# Substitutions in a minibinder against an NmrA family protein

The target was an NmrA family NAD(P)-binding protein from Streptosporangiaceae.

Target sequence: MARLGLPATFLRPVSFMENYTGGYHLHDGAVATAFAADTPQQIMAVDDVGAFAALAFARPGEWIGRAVDLAGDELTPRRIAAAISEAIGRPLPYVRIPIEVIAQAGEEFAYAYTWLNERGYRADVAFTRALHPGLMDLRTWLRRTGAAQIAGFLAGRQDR

Starting binder: MRRSLFLKFIRIDGKLIYIYRDKEGGRERIVAVFFPKYSVSPRTLRLLRRVVTAYILRYRFFPDGDFRRVFRRR

The two are predicted to dock like this:
């Protein structure tokens, strides 16, 4: 990428908090993913990626040629489910989807989950926050936006 | 263990933003930016933030990405 002749900044976000706002991670009254319940995951809000893009545009001399891994928070899936339950005032248990079930939808999905369960994420949350002090952790994002979106999804349900 | 490199090109006010998957487990990457020779106003910076955010929300991707395809049955 840097050899394409374009001045570039590489922003490498972790998994998105918004994945928990609908039927992607909310199934049958539970938070359900293929991640091991006690293996920490790194997450960030999509709006914070937008903030980093704006920073890169504002300060090109500082950002050109850099690749930065970005993370807003680091929690286990069990703790993510607990934080969501607290924020919406309703219990949502964590349920692990077997990798075999994921593989039926596509080997690339099973590969990604296996890789992340074994290798983890490599961002530095404290470093990310130093670059953008307004960076949201999960509870802040839930308070500002996420809880309302999740509650709305659950209440609106798929009406089926 | 190979991954598709997916490249999405966004042009906003002469700025380029690329979105593609990382080869290491399908993590999304945003390659953001070429820079013109002139300054970028605070208004333009706010627009850039909003457009990048909206595009990513519309274009959310794996690695723990879009399970709706996995569990959406017809």
């Amino acid at each position: 990428m840097a050899r394409l002749g374009l001045p570039a900044t590489f922003l490498r976000p972790v998994s998105f908090m918004e994945n928990y706002t609908g039927g992607y991670h909310l199934h049958d009254g539970a938070v359900a993913t293929a991640f091991a319940a006690d293996t920490p995951q790194q997450i960030m809000a999509v709006d914070d990626v937008g903030a980093f893009a704006a920073l890169a545009f504002a300060r090109p001399g500082e950002w050109i040629g850099r690749a930065v891994d970005l993370a807003g928070d680091e929690l286990t899936p069990r703790r993510i489910a607990a934080a969501i339950s607290e924020a919406i005032g309703r219990p949502l248990p964590y349920v692990r989807i077997p990798i075999e079930v994921i593989a039926q939808a596509g080997e690339e999905f099973a590969y990604a989950y296996t890789w992340l369960n074994e290798r983890g994420y490599r961002a530095d949350v404290a470093f990310t926050r130093a670059l953008h002090p307004g960076l949201m952790d999960l509870r802040t994002w839930l308070r500002r936006t996420g809880a309302a979106q999740i509650a709305g999804f659950l209440a609106g349900r798929q009406d089926r | 263990m190979r991954r598709s490199l997916f490249l999405k090109f966004i042009r906003i006010d002469g700025k380029l933003i690329y979105i593609y998957r990382d080869k290491e487990g399908g993590r999304e990457r945003i390659v953001a930016v070429f820079f013109p020779k002139y300054s970028v106003s605070p208004r333009t910076l706010r627009l850039l933030r909003r457009v990048v955010t909206a595009y990513i929300l519309r274009y959310r991707f794996f690695p723990d990405g879009d399970f709706r395809r996995v569990f959406r049955r017809r």

All structures and outcomes here were predicted by a model rather than measured, and real binding may differ.

## Glutamate 24 to tyrosine, valine 52 to isoleucine, phenylalanine 67 to tryptophan

This mutant was computed to be unfavorable, so the starting design remained the baseline. The substitutions enlarged side chains in a loop and both helices of the binder. Neither design could be placed reliably on the target, leaving no contacts to explain the difference.

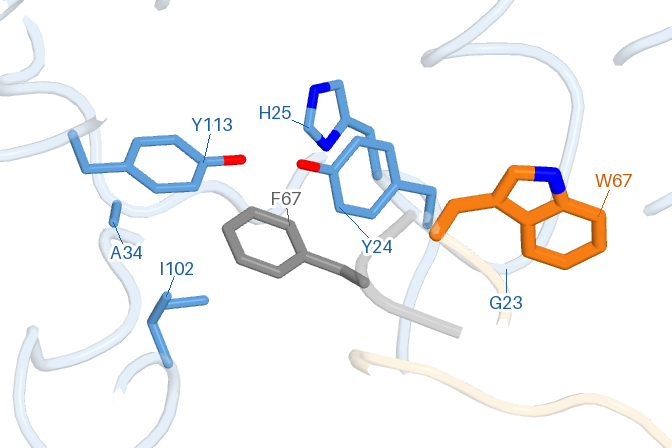
Phenylalanine 67 to tryptophan, with the old side chain gray, the new one orange, and target residues including Tyr24, Ile102 and Tyr113 blue. In every panel, a dashed line is a polar contact in that particular model; the text counts only contacts that most of the models share.

## Leucine 16 to aspartate, aspartate 64 to glutamine

The pair was predicted to be neutral and was not kept. It added a negative charge to the binder's second strand and removed one from a loop, but the binding position remained uncertain.

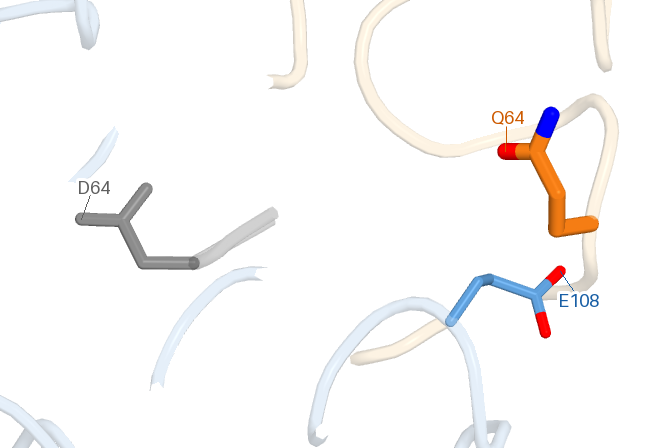
Aspartate 64 to glutamine near target Glu108, with the old binder superimposed on the new pose.

## Threonine 53 to serine, phenylalanine 71 to valine

By the model, this mutant was more likely to bind, and it became the baseline. A credible pose emerged, with Ser53 of the binder's first helix against target Val46, while Val71 of its second helix found no consistent partner. Both side chains had shrunk, so relief of crowding was plausible, though either could have been responsible.

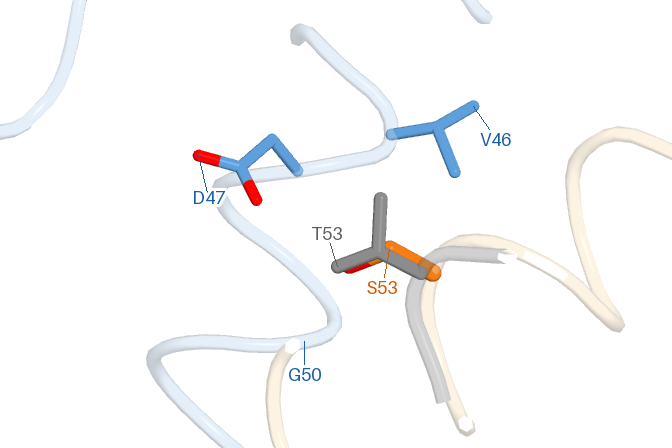
Threonine 53 to serine beside target Val46, Asp47 and Gly50.

## Isoleucine 30 to phenylalanine, serine 53 to arginine

These substitutions were predicted to be strongly deleterious. In the baseline, Ile30 of the binder's third strand had grazed target Phe10, Leu11 and Arg12, and binder Ser53 had rested on target Val46. With both enlarged, the model no longer settled on a pose. Arginine may have been too big where the helix approached the target.

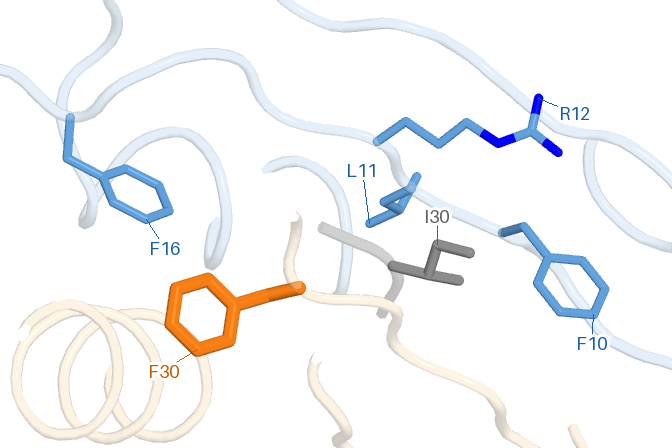
Isoleucine 30 to phenylalanine near target Phe10, Leu11, Arg12 and Phe16, with the mutant superimposed on the earlier pose.

## Arginine 29 to isoleucine, arginine 60 to lysine

The computed effect was neutral, and the baseline stood. Binder Arg29 had only brushed target residues 11 to 13, whereas isoleucine packed against target Phe16 in a shifted pose. Binder Lys60 kept arginine's contact with that ring but exchanged hydrogen bonds to target Glu18 and Asn19 for a backbone bond to target Tyr24. Gains and losses may have cancelled.

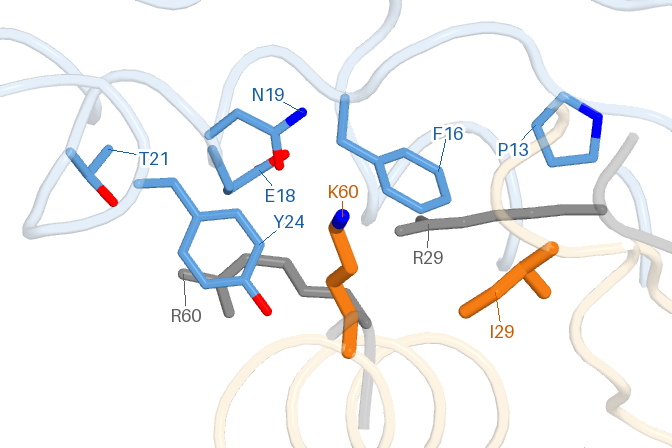
Arginine 60 to lysine and arginine 29 to isoleucine around target Phe16, Glu18, Asn19 and Tyr24.

## Glycine 25 to arginine, arginine 29 to isoleucine, valine 33 to leucine

This combination was computed to be highly favorable, and all three substitutions were carried forward. Binder Val33 had scarcely reached the target. After a shift in pose, Leu33 lay against target Thr9, Leu11, Ala53 and Phe57 and paired its backbone with that of Thr9. Binder Ile29 again found target Phe16, while Arg25, replacing a loop glycine that made little contact, came close to the like charges of target Arg12 and Arg122.

Leucine's longer reach into a largely nonpolar patch was an attractive explanation, since Ile29 had already appeared in a neutral mutant, but its contribution was not isolated.

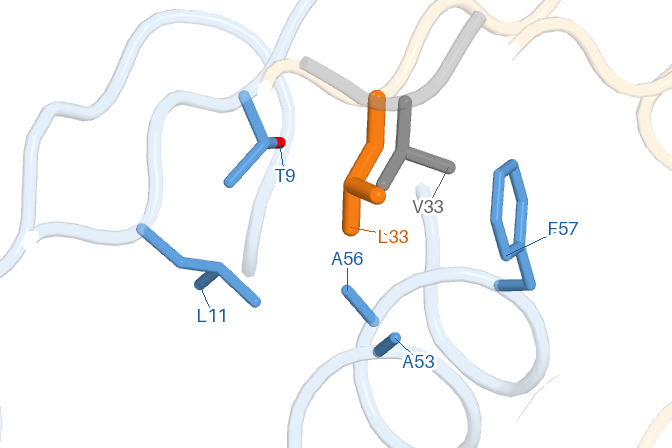
Valine 33 to leucine among target Thr9, Leu11, Ala53, Ala56 and Phe57.

## Glutamate 24 to valine, leucine 33 to glutamine, isoleucine 56 to phenylalanine

The model made this mutant much less likely to bind. Binder Gln33 lost leucine's backbone pairing and nonpolar contacts, touching only target Ala8, and the pose shifted. Binder Phe56 kept isoleucine's partners, target Phe16, Val46 and Val49, while position 24 went from marginal contact to none that lasted. A polar amide in leucine's hydrophobic site seemed the likeliest cause.

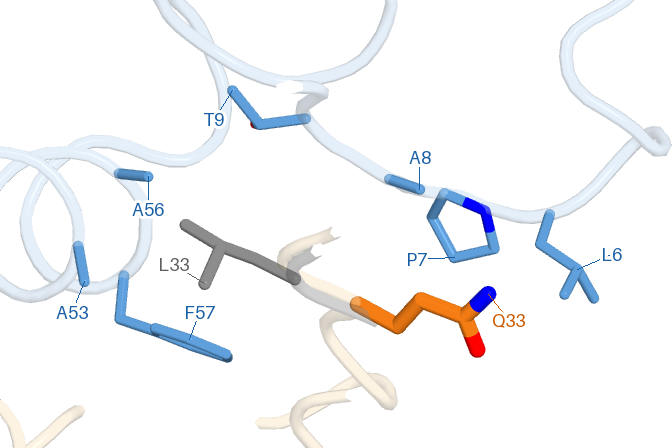
Leucine 33 to glutamine with target Ala8, Thr9, Ala53 and Phe57.

## Arginine 49 to glycine, phenylalanine 67 to tryptophan

Together these were predicted to be deleterious. Binder Arg49 had formed a salt bridge with target Asp47 and covered Gly50 and Ala51 of the same helix, which glycine hardly touched. Binder Phe67 had nestled among target Tyr24, His27 and Ile102, whereas tryptophan lay on target Gly23. Either loss could have mattered, as could glycine's tendency to destabilize helices.

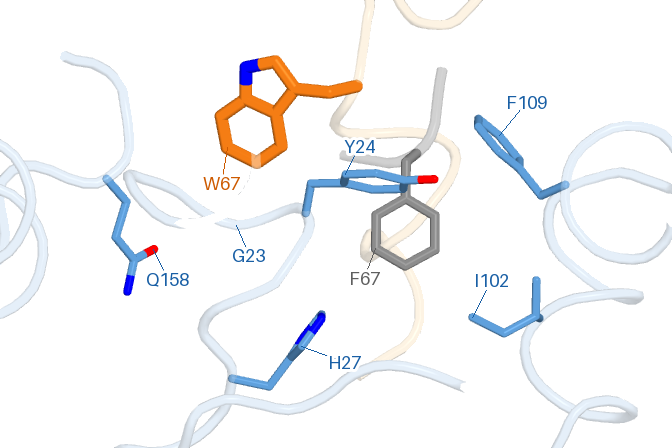
Phenylalanine 67 to tryptophan near target Gly23, Tyr24, His27 and Ile102.

## Phenylalanine 35 to histidine, arginine 49 to histidine

The two histidines were predicted to be beneficial and entered the baseline. His35, just beyond the binder's third strand, preserved phenylalanine's backbone bond to target Pro7 and its packing against target Ala56, Phe57, Pro60 and Ile64, while adding a hydrogen bond to target Thr9. Binder His49 replaced the salt bridge with hydrogen bonds to target Asp47 and the backbone of Ala51. A ring able both to pack and to hydrogen bond may have suited these partly polar sites, though the credit could not be divided.

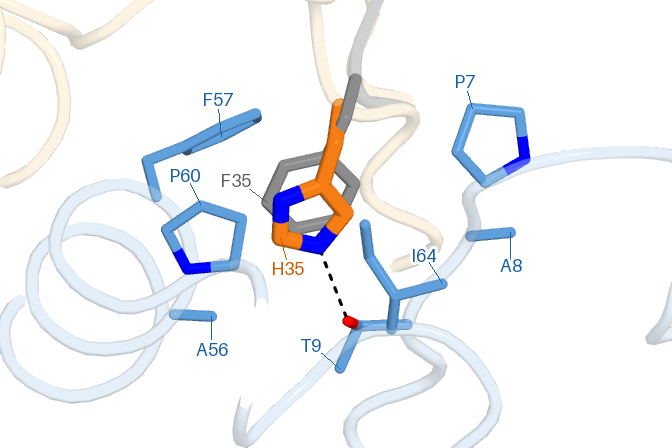
Phenylalanine 35 to histidine among target Pro7, Thr9, Phe57, Pro60 and Ile64.

## Arginine 27 to tyrosine, isoleucine 56 to valine

This mutant was computed to be favorable and became the baseline. On the binder's third strand, Tyr27 retained arginine's contact with target Glu108 and added target Tyr111, to which the backbone of binder Lys23 now hydrogen bonded. Binder Val56 stayed on target Phe16 and Val46 but gave up Val49, and binder Ser53 gained a hydrogen bond to the backbone of target Gly50. Aromatic packing, a better seated helix, or both could have accounted for the gain.

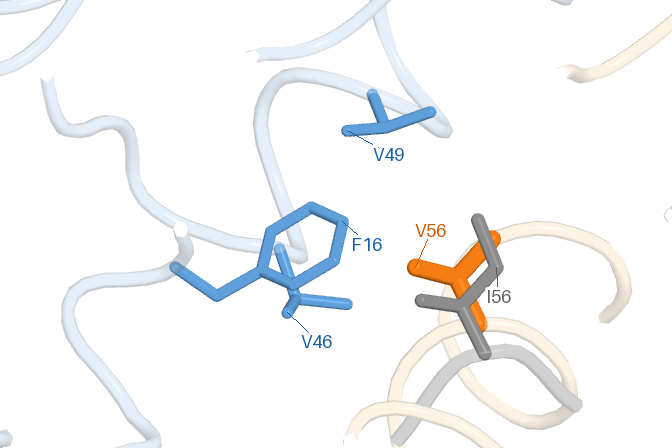
Isoleucine 56 to valine beside target Phe16, Val46 and Val49.

## Glutamate 28 to aspartate, phenylalanine 67 to glutamine

Predicted binding was essentially unchanged, and neither substitution was retained. Binder position 28 was peripheral with either acid. Binder Gln67 gave up the ring's contacts with target His27, Ile97 and Ile102, but hydrogen bonded to target Tyr24 and reached Phe109, which perhaps compensated.

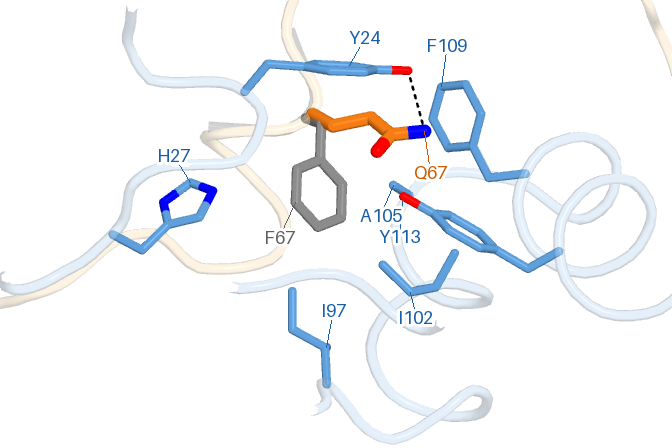
Phenylalanine 67 to glutamine with target Tyr24, His27, Ile97, Ile102 and Phe109.

## Glycine 26 to leucine, serine 53 to methionine

The prediction for this pair was unfavorable. Binder Gly26 had skimmed the target helix around Tyr111, and leucine found no lasting contact. Binder Met53 packed against target Val46 and Asp47 but lost serine's hydrogen bond to Gly50. Binder Lys23 and Tyr27 also let go of target Tyr111, possibly because the intervening loop needed glycine's flexibility.

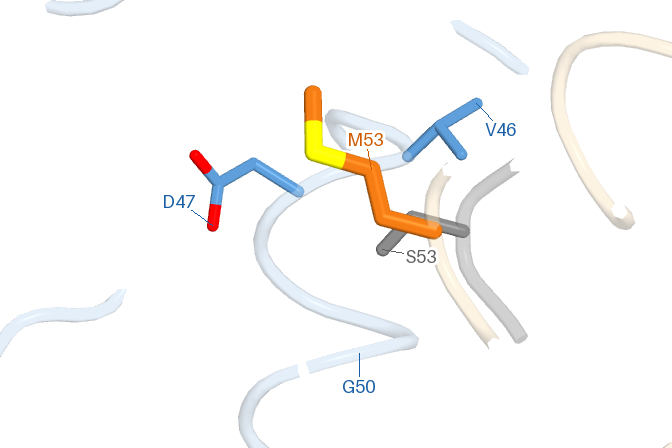
Serine 53 to methionine beside target Val46, Asp47 and Gly50.

## Glutamate 24 to leucine, histidine 49 to asparagine

By the model, this mutant was about as likely to bind as the baseline, which stayed in place. Binder position 24 remained at the fringe, near target Trp115. Binder Asn49 lost histidine's bonds to target Asp47 but still touched Gly50 and bonded to the backbone of Ala51, suggesting that a smaller polar group could serve.

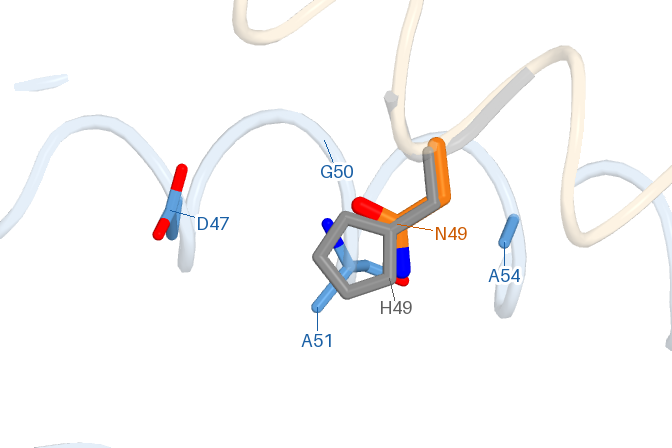
Histidine 49 to asparagine near target Asp47, Gly50, Ala51 and Ala54.

## Phenylalanine 34 to tyrosine, arginine 68 to methionine

These substitutions were computed to be severely unfavorable. Binder Phe34 had lain on target Leu6 and Ala8. Tyrosine instead took up the partners of binder His35, bonding to target Pro7 and Thr9 and packing against Phe57, Pro60 and Ile64, as though the strand had slipped in register. Binder Tyr27 lost target Glu108 and Tyr111 in the shifted pose. Binder Met68 changed less, keeping target Gly23 and adding Tyr24.

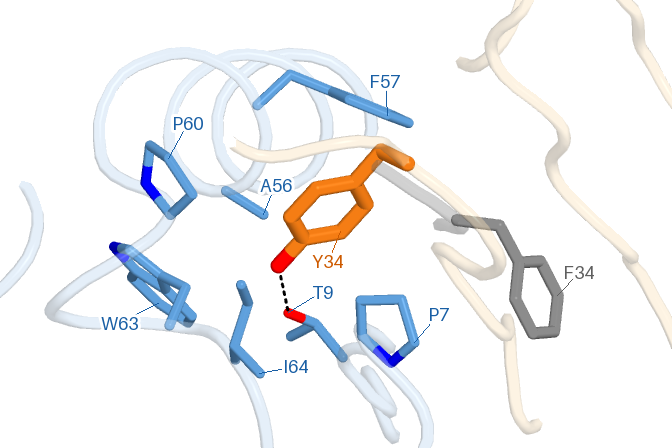
Phenylalanine 34 to tyrosine near target Pro7, Thr9, Phe57 and Ile64, with the old binder superimposed on the new pose.

## Lysine 23 to valine, arginine 25 to tyrosine, alanine 32 to methionine

The trio was predicted to be neutral and was not adopted. Binder Tyr25 hydrogen bonded to target Arg12 and removed the crowding of positive charges, but sacrificed a salt bridge that arginine had made with target Asp69, perhaps an even trade. Binder Val23 preserved the backbone bond to target Tyr111, and binder Met32, like alanine, rested on target Phe10.

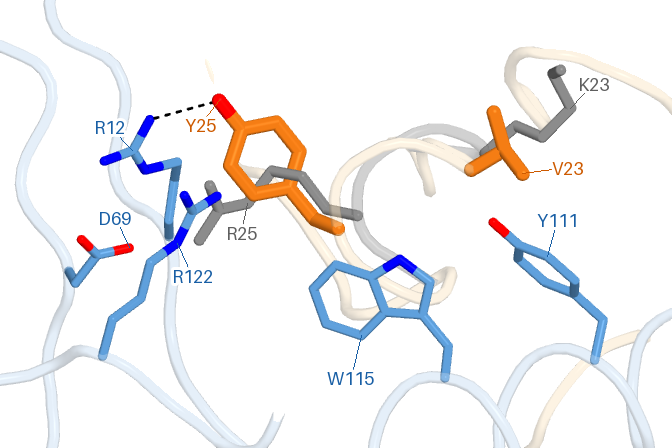
Arginine 25 to tyrosine and lysine 23 to valine with target Arg12, Asp69, Tyr111 and Arg122.

## Glutamate 28 to threonine, phenylalanine 34 to tyrosine

A deleterious effect was predicted for this mutant. Binder Tyr34 again left target Leu6 for the site around Thr9 and Phe57, and the pose shifted. Binder Thr28 reached target Phe16, whereas glutamate had only grazed Pro13. The same displacement with a different accompanying substitution implicated the tyrosine, whose hydroxyl may have favored the altered register.

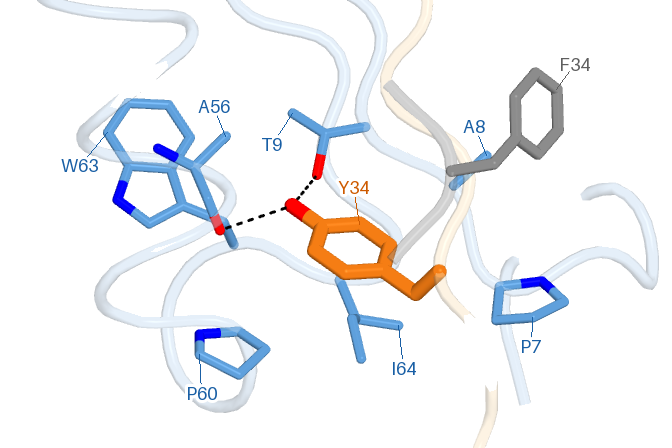
Phenylalanine 34 to tyrosine among target Pro7, Thr9, Ala56, Pro60 and Ile64.

## Arginine 60 to tyrosine, phenylalanine 62 to tyrosine

With these loop substitutions, the model judged binding less likely. Binder Tyr60 stayed on target Phe16 and touched Asn19 but lost arginine's hydrogen bond to the Glu18 backbone. Binder Phe62 had covered target Glu108 and Phe109, whereas tyrosine held no steady contact. The pose also moved, breaking the salt bridge from binder Arg25 to target Asp69, so the cost may have extended beyond the loop.

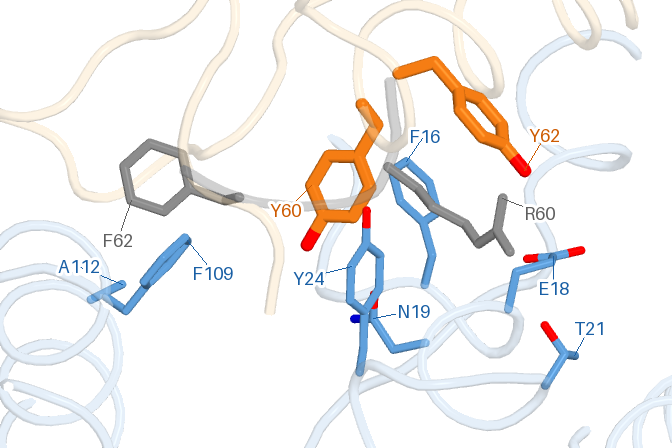
Arginine 60 to tyrosine and phenylalanine 62 to tyrosine near target Phe16, Glu18, Asn19 and Phe109.

## Histidine 35 to leucine, serine 53 to histidine, leucine 57 to tyrosine

This mutant was predicted to be strongly deleterious. It docked differently, with binder Leu35 on target Pro13 and Phe16, away from histidine's site. Binder Ser53 had bonded to target Gly50, and binder Leu57 had packed against target Glu18 and Val46, but neither replacement kept a partner. Added bulk on this helix face may have prevented it from seating, although losing the histidine could also have contributed.

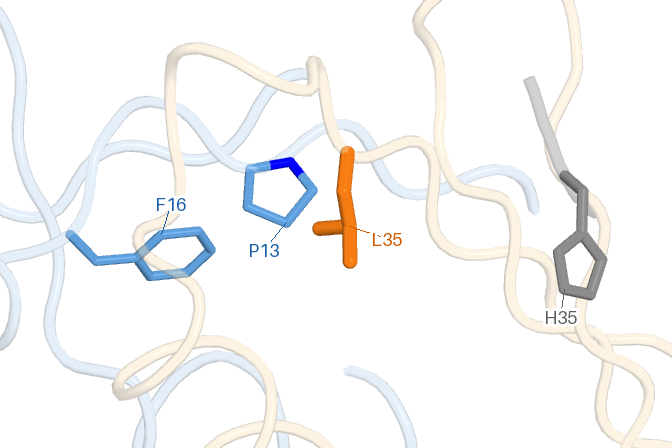
Histidine 35 to leucine near target Pro13 and Phe16, with the old binder superimposed on the new pose.

## Histidine 35 to valine, phenylalanine 62 to valine

The two valines were computed to be neutral, leaving the baseline unchanged. Binder Val35 lost the hydrogen bonds to target Pro7 and Thr9 but still packed against Ala56, Phe57, Pro60 and Ile64. Binder position 62 moved from target Glu108 and Phe109 to Tyr24. New packing elsewhere, including binder Val40 on target Phe57, may have offset the lost bonds.

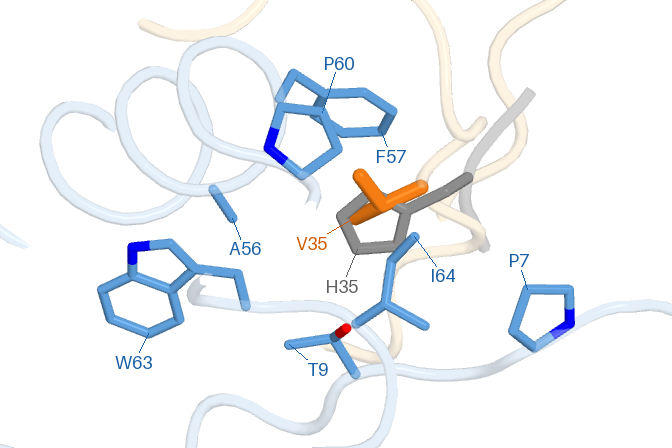
Histidine 35 to valine among target Thr9, Ala56, Phe57, Pro60 and Ile64.

## The final design and what the predictions favor

The best design was the baseline established by arginine 27 to tyrosine and isoleucine 56 to valine. It also carried Arg25, Ile29, Leu33, His35, His49, Ser53 and Val71 from earlier mutants. By the model, it was far more likely to bind than the start, and its interface was predicted with confidence.

Final binder: MRRSLFLKFIRIDGKLIYIYRDKERGYEIIVALFHPKYSVSPRTLRLLHRVVSAYVLRYRFFPDGDFRRVVRRR

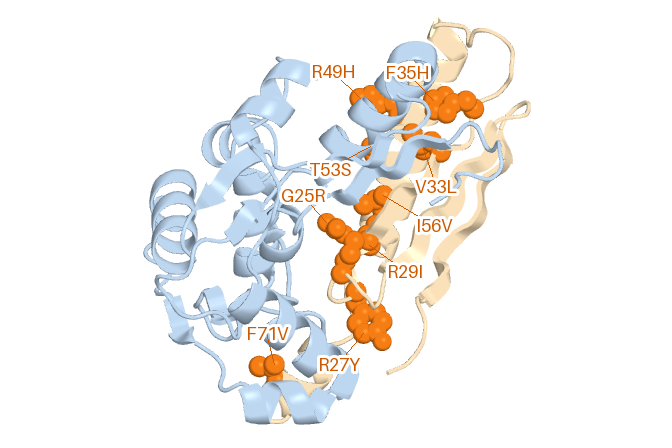
The final complex, with the target pale blue, the binder pale orange and side chains that differ from the start as orange spheres.

The predictions favored a binder strand paired with the target's strand, through backbone bonds from binder Val31, Leu33 and His35 to target Leu11, Thr9 and Pro7, respectively. Along this stretch, the preferred design had a hydrophobic leucine at 33, phenylalanine at 34, isoleucine at 29 against target Phe16, and an aromatic ring at 27 against target Tyr111. Position 35 accepted histidine or valine, both of which packed around target Phe57.

On the binder's first helix, the model favored a hydrogen bonding side chain such as histidine or asparagine at 49, a small serine at 53, and aliphatic residues at 56 and 57 against target Val46. Beyond it, binder Arg60 and Phe62 reached target Phe16 and Phe109, and position 67 accepted phenylalanine or glutamine beside target Tyr24.

The predictions argued against bulky residues at binder position 53, glutamine at 33, tyrosine at 34 and tryptophan at 67, and more tentatively against glycine at 49, leucine at 26 and paired tyrosines at 60 and 62. Because every mutant combined substitutions, each of these preferences remained an inference.